# Nanobody replacements against the DUF1844 domain-containing protein from Deinococcus

A single glutamate on a helix is the most distinctive feature of this site: four side chains of the starting nanobody meet it at once. The target is the DUF1844 domain-containing protein from Deinococcus. All structures and binding outcomes here are computed predictions; none has been measured.

Target sequence: MPNADFVGLVQSLLSTAEGAMGEFSPVHHRVQNDGLARDRAKKTVESSLRLLIMLQEKTRGNLDFTESDILSSAIQVVRDYHHQFEA
Starting nanobody sequence: EVQLQASGGGFVQPGGSLRLSCAASGYTYGIFYVGWFRQAPGKEREFVSAITTYLPPKTYYADSVKGRFTISRDNSKNTVYLQMNSLRAEDTATYYCAPVQRTFGGFRVSNPDYWGQGTQVTVSS

The predicted pose of the binder on its target:
Amino acid sequence: MPNADFVGLVQSLLSTAEGAMGEFSPVHHRVQNDGLARDRAKKTVESSLRLLIMLQEKTRGNLDFTESDILSSAIQVVRDYHHQFEA
Amino acid sequence: EVQLQASGGGFVQPGGSLRLSCAASGYTYGIFYVGWFRQAPGKEREFVSAITTYLPPKTYYADSVKGRFTISRDNSKNTVYLQMNSLRAEDTATYYCAPVQRTFGGFRVSNPDYWGQGTQVTVSS
Repeated sequence: MPNADFVGLVQSLLSTAEGAMGEFSPVHHRVQNDGLARDRAKKTVESSLRLLIMLQEKTRGNLDFTESDILSSAIQVVRDYHHQFEA
Repeated sequence: EVQLQASGGGFVQPGGSLRLSCAASGYTYGIFYVGWFRQAPGKEREFVSAITTYLPPKTYYADSVKGRFTISRDNSKNTVYLQMNSLRAEDTATYYCAPVQRTFGGFRVSNPDYWGQGTQVTVSS
């Protein structure tokens, strides 16, 4: 069984990055291409990614398979979010 | 690799209701979103709805189904549901569920080779 607090922390960081992505979704018909709002959203995604990578480094050798997979999958998702900001 | 299987389709009259199920088999911990798509004959597959697998759940709907369809998840059964109310003829399609990822434009299937069997919904008088 993965540690529930660890899973919750990873999911919280992912949820924060996902929230930043929602600010520019055409589905919501919000103002697009506001340079300040875009920059703030990108920095939020970068912060979540940095924290997830820090968790991976600090937990090296101490995660079970499921915990490791959840964390690496979250990192991959947030990296994809970050990539979507690069033109 | 996870398998997501859609079921619960059928024949209904306009105004009727159906509940679709998307049951996961296999390992699911790395899946953060599950989405529903549909495809009518001769048309492109289109996004219907999505839900996060983590709590508190976030839900997303295409404009064409908003207010009529409700997506939900039962974590104890590892199953996502799509409650479809006030069905219309244009809802007729094969419905598929799959793991998805968020994009600026909405959602995309995490693995494009991963479409399983769908479940047919036919709305006709």

The glutamate is the target's Glu18. In the starting model, the binder's Lys58 and Arg102 form salt bridges with it, Tyr60 hydrogen-bonds to it, and Tyr33 packs against it. Around it lie greasy helical surfaces and, further off, the acids Asp69 and Asp80. Binder residues are numbered sequentially along the chain, not by an antibody scheme. Each trial is compared with the baseline, the best design so far.

Trial 1. The replacements are Tyr27→Ser, Tyr33→Arg and Gly106→Val. Together they are predicted to weaken binding, and the baseline stays. In the baseline, Tyr27 in CDR1 packs on the target's Thr66 and Asp69 and hydrogen-bonds to Asp69, while Tyr33 packs on Glu18 and hydrogen-bonds to Tyr81. Gly106 in CDR3 has no lasting contact. The variant's pose is too uncertain to show what replaces these contacts. Serine's lack of an aromatic ring may contribute.

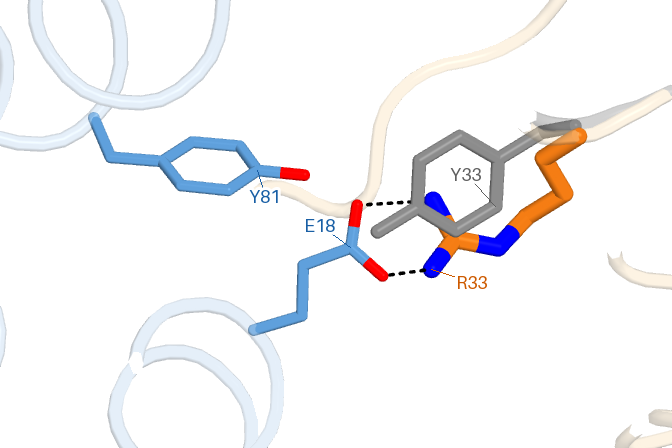
Tyr33→Arg beside the target's Glu18 and Tyr81, with the old side chain gray, the new one orange and target residues blue. In every panel, a dashed line is a polar contact in that particular model; the text counts only contacts that most of the models share.

Trial 2. Two CDR1 residues change: Tyr27→Arg and Tyr29→Phe. Predicted binding is essentially unchanged, and the baseline stays. Arg27 exchanges the tyrosine's contacts for a salt bridge with Asp69. Phe29 still packs on Thr66 and Ile70 but loses Pro2, and the binder's Lys58 gains a hydrogen bond to Ser15. Opposite charges at Asp69 probably offset the lost tyrosine contacts.

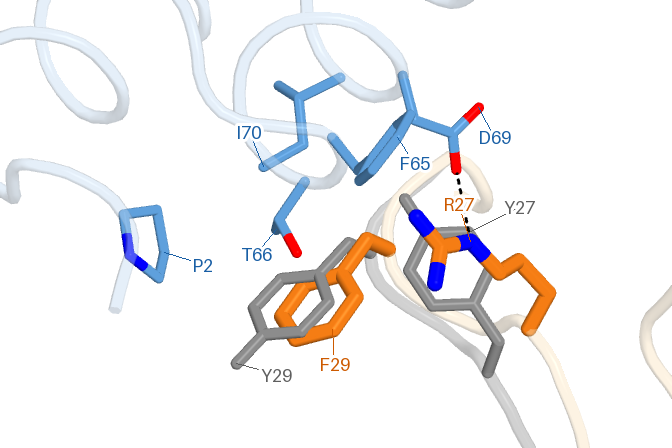
Tyr27→Arg and Tyr29→Phe near the target's Pro2, Thr66, Asp69 and Ile70.

Trial 3. This trial combines Phe32→Gln, Tyr54→Ser and Phe104→Asn. The model predicts much weaker binding, so the baseline stays. Phe32 in CDR1 packs on Leu14, Ile70, Ser73, Ala74 and Val77; Tyr54 in CDR2 covers Gln11, Leu14 and Ser15; Phe104 in CDR3 sits against Met21, Phe24, Gln84 and Phe85. No reliable pose emerges for the variant. Polar side chains without rings are likely poor partners for such greasy surfaces.

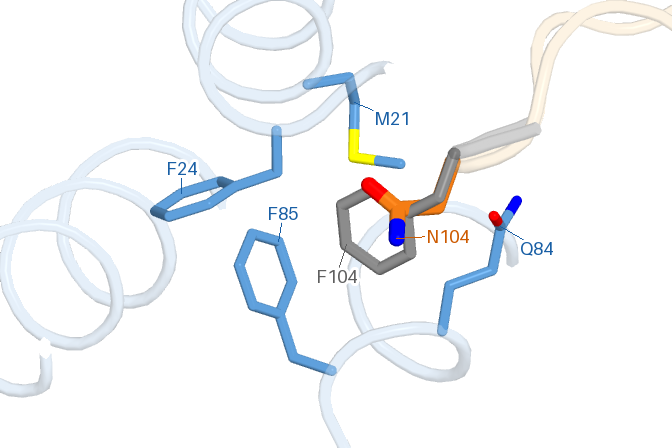
Phe104→Asn, laid onto the earlier design's pose, near the target's Met21, Phe24, Gln84 and Phe85.

Trial 4. Here the replacements are Tyr29→Pro and Phe32→Leu. They are predicted to weaken binding, leaving the baseline in place. Tyr29 packs on Pro2, Thr66 and Ile70, and Phe32 on the neighboring greasy patch. The new arrangement cannot be read with confidence. Both replacements remove an aromatic ring, which may be part of the cause.

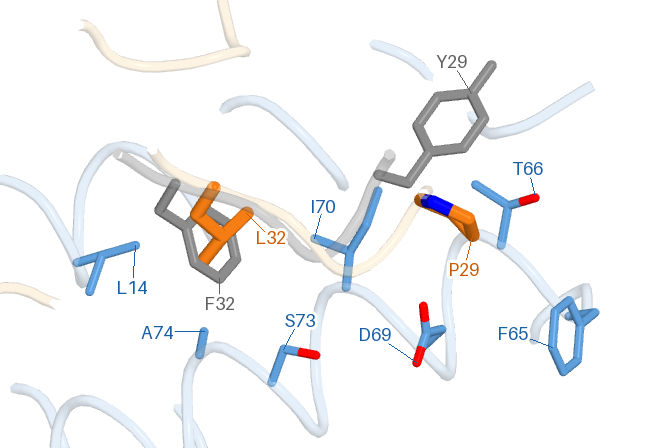
Tyr29→Pro and Phe32→Leu near the target's Leu14, Thr66, Ile70, Ser73 and Ala74.

Trial 5. Tyr27→Ile is paired with Gly105→Pro. Weaker binding is predicted, and the baseline is kept. Tyr27 both packs near Asp69 and hydrogen-bonds to it; Gly105, in CDR3, only grazes Pro26 and Val27 of the target. The variant's contacts are unresolved. Isoleucine's side chain cannot hydrogen-bond to Asp69, a plausible part of the loss.

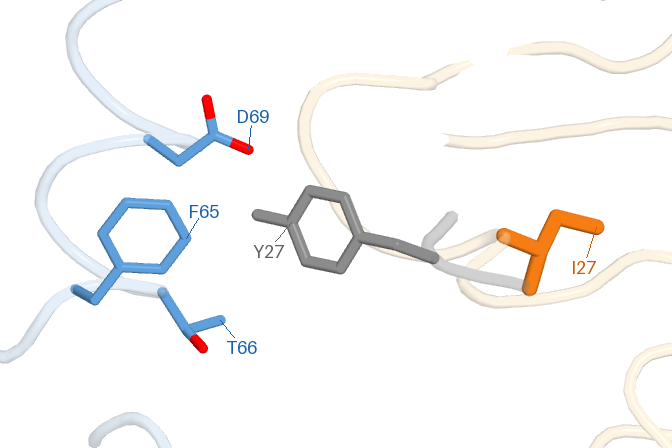
Tyr27→Ile near the target's Phe65, Thr66 and Asp69.

Trial 6. The pair is Tyr27→Phe and Phe32→Val. It, too, is predicted to weaken binding, and the baseline holds. Phe27 keeps a ring but lacks the hydroxyl, while valine is smaller than the phenylalanine that packs on Leu14, Ile70, Ser73, Ala74 and Val77. The model does not settle on a dependable pose. Less greasy surface at position 32 is one possible reason.

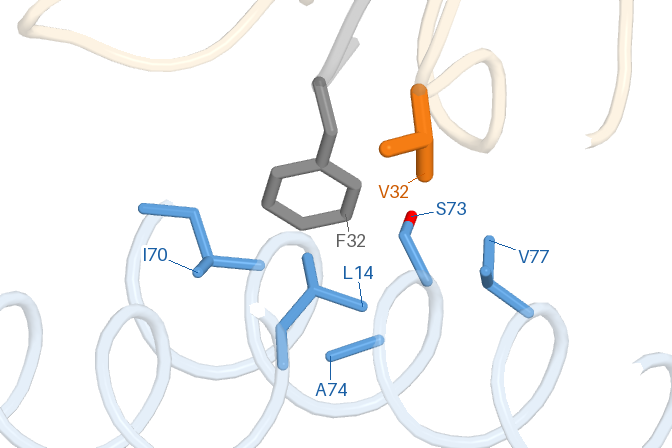
Phe32→Val near the target's Leu14, Ile70, Ser73, Ala74 and Val77.

Trial 7. Three loops change through Tyr29→Phe, Tyr54→Thr and Thr103→Val. A large predicted weakening follows, and the baseline stays. Tyr54 covers Gln11, Leu14 and Ser15, whereas Thr103 merely brushes Gln84. The variant's own contacts remain unclear. Threonine has no ring to cover the surface beneath position 54, which may matter here.

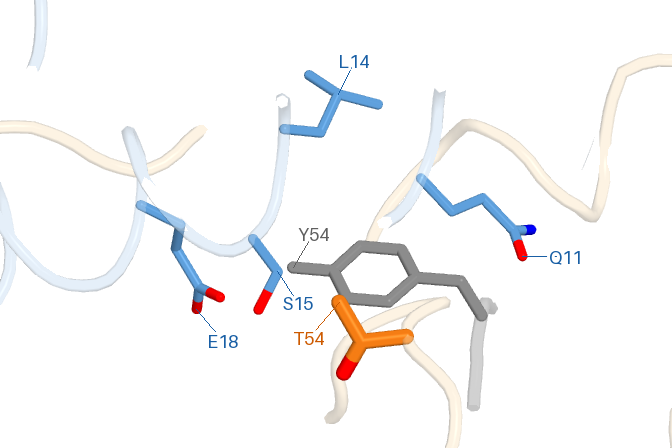
Tyr54→Thr near the target's Gln11, Leu14, Ser15 and Glu18.

Trial 8. Tyr27→Phe returns, now with Gly30→Pro. Binding is predicted to weaken, and the baseline is retained. Tyr27 hydrogen-bonds to Asp69; nearby, Gly30 makes only slight contact with Asp69 and Ser73. The new pose is not trustworthy. Proline's rigidity may disturb this loop, though the missing tyrosine hydroxyl could equally contribute.

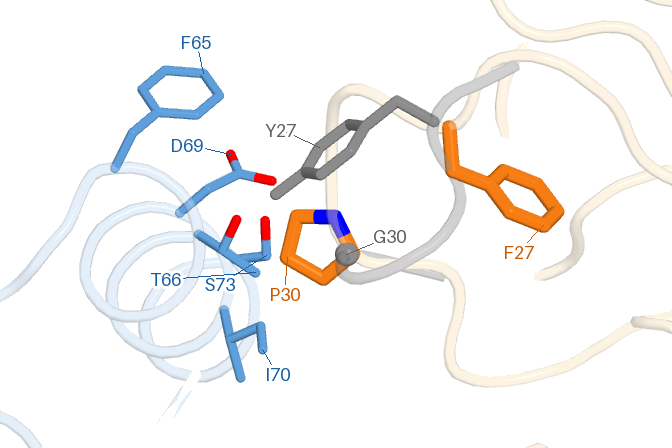
Tyr27→Phe and Gly30→Pro, laid onto the earlier design's pose, near the target's Thr66, Asp69 and Ser73.

Trial 9. The replacements are Gly30→Thr in CDR1 and Gln101→Arg in CDR3. They are predicted to strengthen binding, and both enter the baseline. Thr30 now packs on Asp69 and Ser73, which glycine only grazed. Arg101 stays in light contact with Gln76, Val77 and Asp80. Lys58 gains hydrogen bonds to Ser15, while Phe32 loses its packing on Ile70. Threonine's added side chain probably helps by covering more surface.

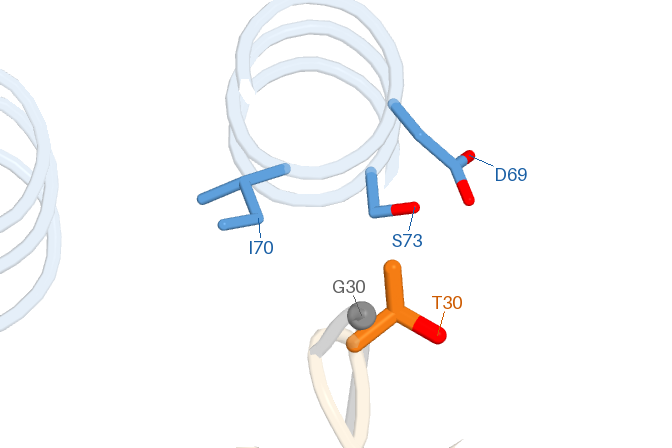
Gly30→Thr near the target's Asp69, Ile70 and Ser73.

Trial 10. This set is Tyr54→Ser, Arg101→Ala and Phe104→Ser. The computed result is much weaker binding, so the baseline stays. Ser54 and Ala101 have no steady target contact. Ser104 keeps its backbone hydrogen bond to Gln84 but packs only on Phe24, losing Met21, Gln84 and Phe85. Arg102 also loses its backbone hydrogen bond to Gln84. Small side chains probably leave too much of the surface uncovered.

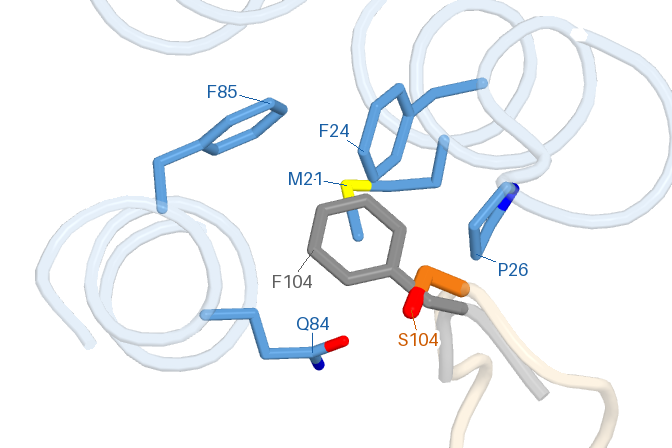
Phe104→Ser near the target's Met21, Phe24, Gln84 and Phe85.

Trial 11. Lys58→Phe and Arg102→Asn remove two positive charges near Glu18. Stronger binding is predicted, and both replacements join the baseline. Lys58 had a salt bridge with Glu18 and hydrogen bonds to Ser15; Phe58 instead packs on Ser15, Glu18 and Gly19. Asn102 trades a salt bridge with Glu18 for a hydrogen bond and still packs on Tyr81. Tyr33 gains a hydrogen bond to Glu18, but Arg108 loses its salt bridge with Asp80. The aromatic packing at position 58 may compensate for the lost charge pairing.

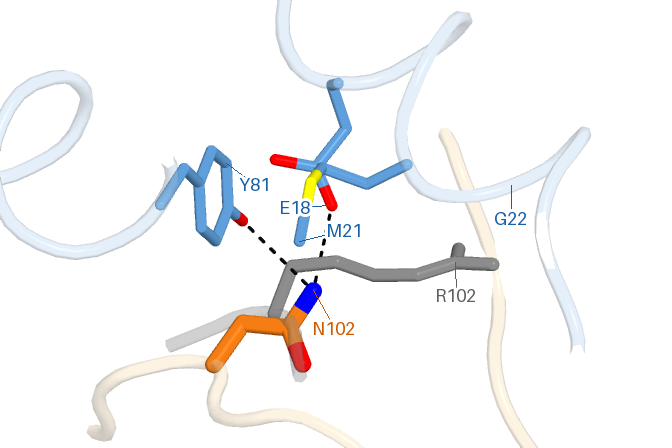
Arg102→Asn near the target's Glu18, Met21, Gly22 and Tyr81.

Trial 12. The replacements are Tyr33→Val, Val100→Ala and Thr103→Ser. This combination is predicted to strengthen binding and becomes the baseline. Tyr33 gives up hydrogen bonds to Glu18 and Tyr81, and Val33 makes no steady contact. Position 100 touches nothing steadily before or after, while Ser103 only skims Met21 and Gln84. The contacts do not explain the gain.

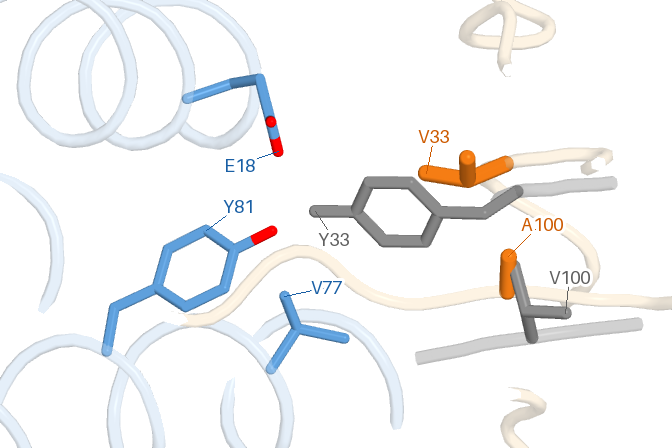
Tyr33→Val and Val100→Ala near the target's Glu18, Val77 and Tyr81.

Trial 13. Tyr29→His, Phe32→Lys and Arg101→Lys are combined. Binding is predicted to weaken greatly, and the baseline stays. In the current baseline, Arg101 packs on Val77 and Tyr81 and forms a salt bridge with Asp80; Phe32 packs on Leu14, Ser73, Ala74 and Val77. The replacements' contacts cannot be placed reliably. A charged lysine in the greasy patch around position 32 is a likely burden.

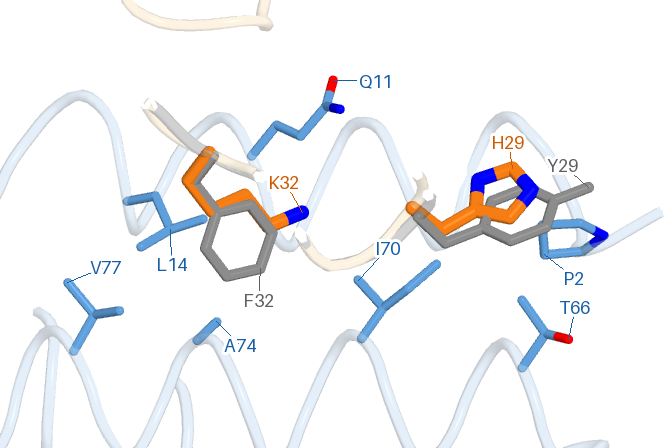
Tyr29→His and Phe32→Lys, laid onto the earlier design's pose, near the target's Pro2, Leu14, Ile70, Ala74 and Val77.

Trial 14. The trial joins Phe32→Leu, Ser103→Ala and Phe104→Met. A large loss of binding is predicted, and the baseline is unchanged. Leu32 keeps Leu14 and Ser73 but loses Ala74 and Val77. Met104 retains all of phenylalanine's listed contacts, Ala103 merely touches Gln84, and Thr30 no longer packs on Ile70. Reduced packing at position 32 may contribute, but the contacts hardly account for so large a drop.

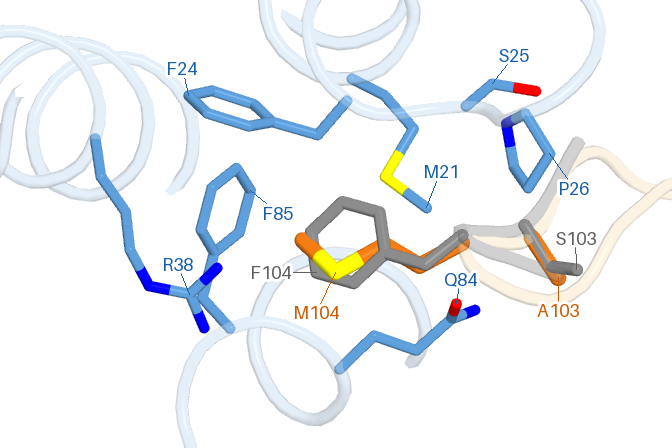
Ser103→Ala and Phe104→Met near the target's Met21, Phe24, Gln84 and Phe85.

Trial 15. Two CDR2 residues change, Thr52→Asp and Phe58→Leu. Much weaker binding is the prediction, and the baseline stays. Thr52 packs on Glu18; Asp52 puts a second negative charge close to it. Leu58 retains only a slight contact with Ser15, losing Glu18 and Gly19. Tyr60 and Asn102 also lose their hydrogen bonds to Glu18, and Thr30 loses Ile70. Repulsion between the two acids is a likely contributor.

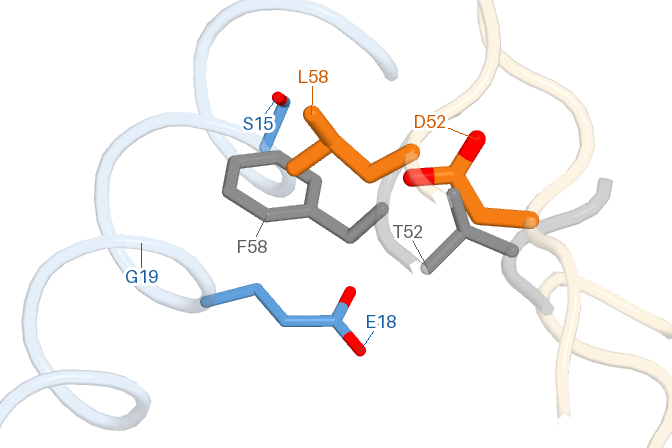
Thr52→Asp and Phe58→Leu near the target's Ser15, Glu18 and Gly19.

Trial 16. In CDR3, the replacements are Asn102→Pro and Gly105→Phe. They are predicted to weaken binding severely, so the baseline remains. Pro102 still packs on Tyr81 and gains a backbone hydrogen bond to Gln84, but the hydrogen bond to Glu18 is gone. Phe105 barely reaches Pro26. Proline's side chain offers no polar group to Glu18, which may account for part of the drop.

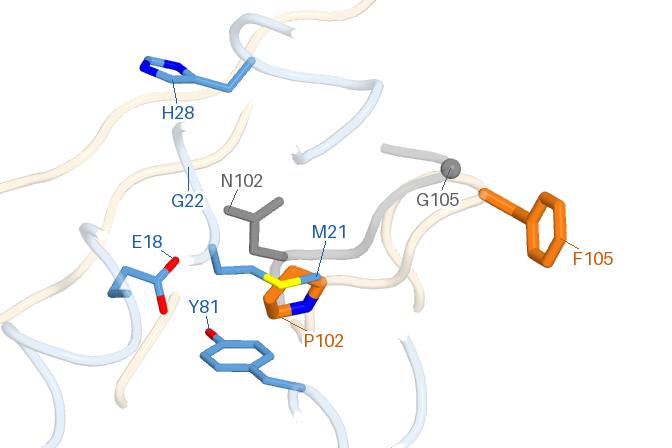
Asn102→Pro and Gly105→Phe near the target's Glu18, Met21 and Tyr81.

Trial 17. The replacements are Tyr54→Leu, Ser103→Ala and Phe104→Leu. Predicted binding weakens, and the baseline stands. Leu54 loses Leu14, and Leu104 loses Phe85, though its backbone hydrogen bond to Gln84 survives. Ala103 makes only glancing contacts. Thr30 loses Ile70, and Tyr60 no longer packs on Glu18. Leucine is greasy but not aromatic, perhaps a poorer fit at both positions.

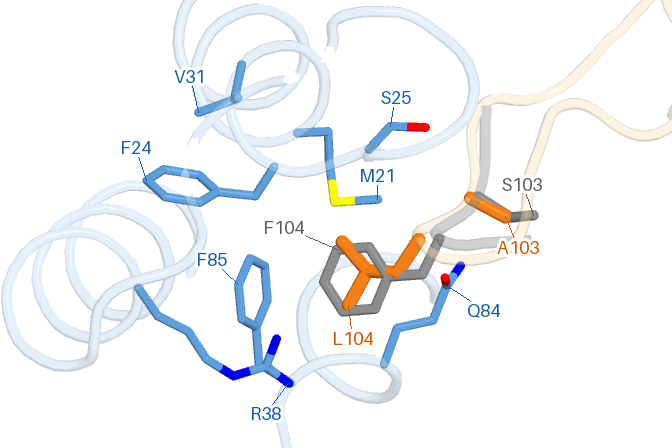
Ser103→Ala and Phe104→Leu near the target's Met21, Phe24, Gln84 and Phe85.

Trial 18. Tyr27→Arg is tried again, this time with Gly106→Lys. The pair is predicted to weaken binding and is not carried forward. Arg27 again forms a salt bridge with Asp69, while Lys106 makes no steady contact. Asn102 and Ser103 gain hydrogen bonds, but Arg101 loses its salt bridge with Asp80, Thr30 loses Ile70, and Tyr60 loses its packing on Glu18. The new charge pair at Asp69 may not repay those losses.

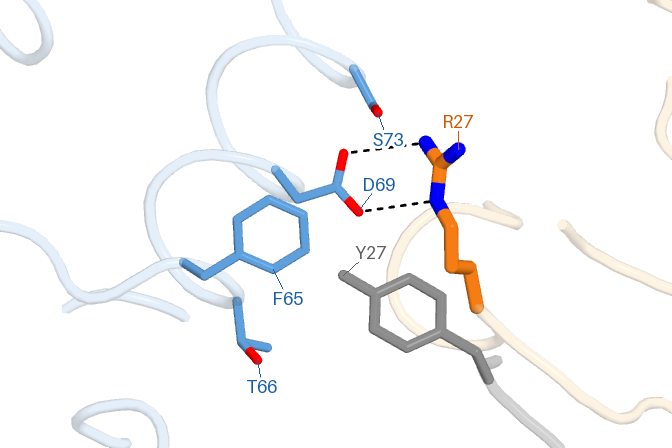
Tyr27→Arg near the target's Phe65, Thr66, Asp69 and Ser73.

Trial 19. The last pair is Tyr54→Val and Phe104→Tyr. Binding is predicted to weaken greatly, and the baseline stays. Val54 loses Leu14. Tyr104 keeps its backbone hydrogen bond to Gln84 and packs there, but loses Met21, Phe24 and Phe85. Tyr60 loses both its contacts with Glu18, and Phe58 loses Ser15. The added hydroxyl probably suits the greasy surroundings of position 104 poorly.

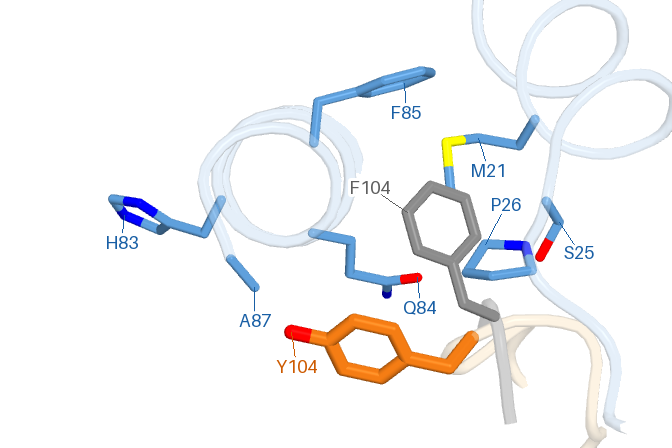
Phe104→Tyr near the target's Met21, Gln84 and Phe85.

The overall best is the design from trial 12, predicted to bind far better than the start. It carries Gly30→Thr, Tyr33→Val, Lys58→Phe, Val100→Ala, Gln101→Arg, Arg102→Asn and Thr103→Ser.

Best design sequence: EVQLQASGGGFVQPGGSLRLSCAASGYTYTIFVVGWFRQAPGKEREFVSAITTYLPPFTYYADSVKGRFTISRDNSKNTVYLQMNSLRAEDTATYYCAPARNSFGGFRVSNPDYWGQGTQVTVSS

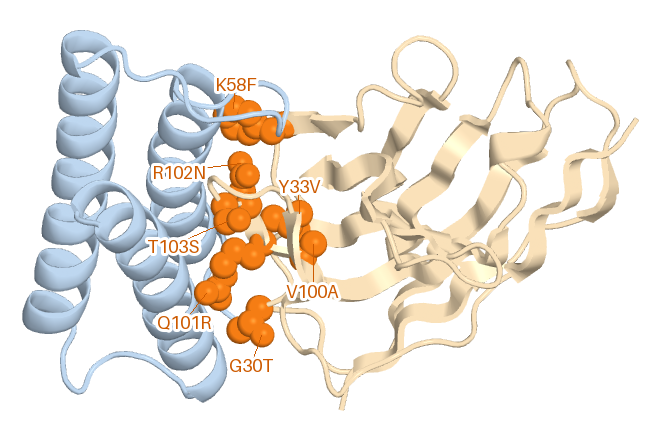
The whole complex, with the target pale blue, the binder pale orange and the side chains that differ from the start as orange spheres.

## What this target wants from a binder

Every trial combines replacements, so these lessons describe patterns, not isolated effects. The predictions favor aromatic side chains at three main anchors: Phe32 against Leu14, Ala74 and Val77; Tyr54 over Gln11, Leu14 and Ser15; and Phe104 against Met21, Phe24 and Phe85. Every set that alters one of them is predicted to do worse, even when the newcomer is greasy.

Around Glu18, the favored set is Phe58 for packing, Asn102 and Tyr60 for hydrogen bonds, and Thr52 alongside. More positive charge is not clearly needed there, and a nearby acid looks unwise. Position 33 seems to tolerate a small valine, for reasons the contacts leave open.

Along the other helical surface, the predictions favor Tyr27 at Asp69, Tyr29 against Pro2, Thr66 and Ile70, Thr30 beside Asp69 and Ser73, and Arg101 at Asp80. Arginine at position 27 is level in one combination and worse in another; phenylalanine at 29 is also level once, but part of a large loss elsewhere. Polar or charged side chains facing the greasy patches are best avoided, as is proline at positions 29, 30, 102 and 105, though its own share of each loss is unproven.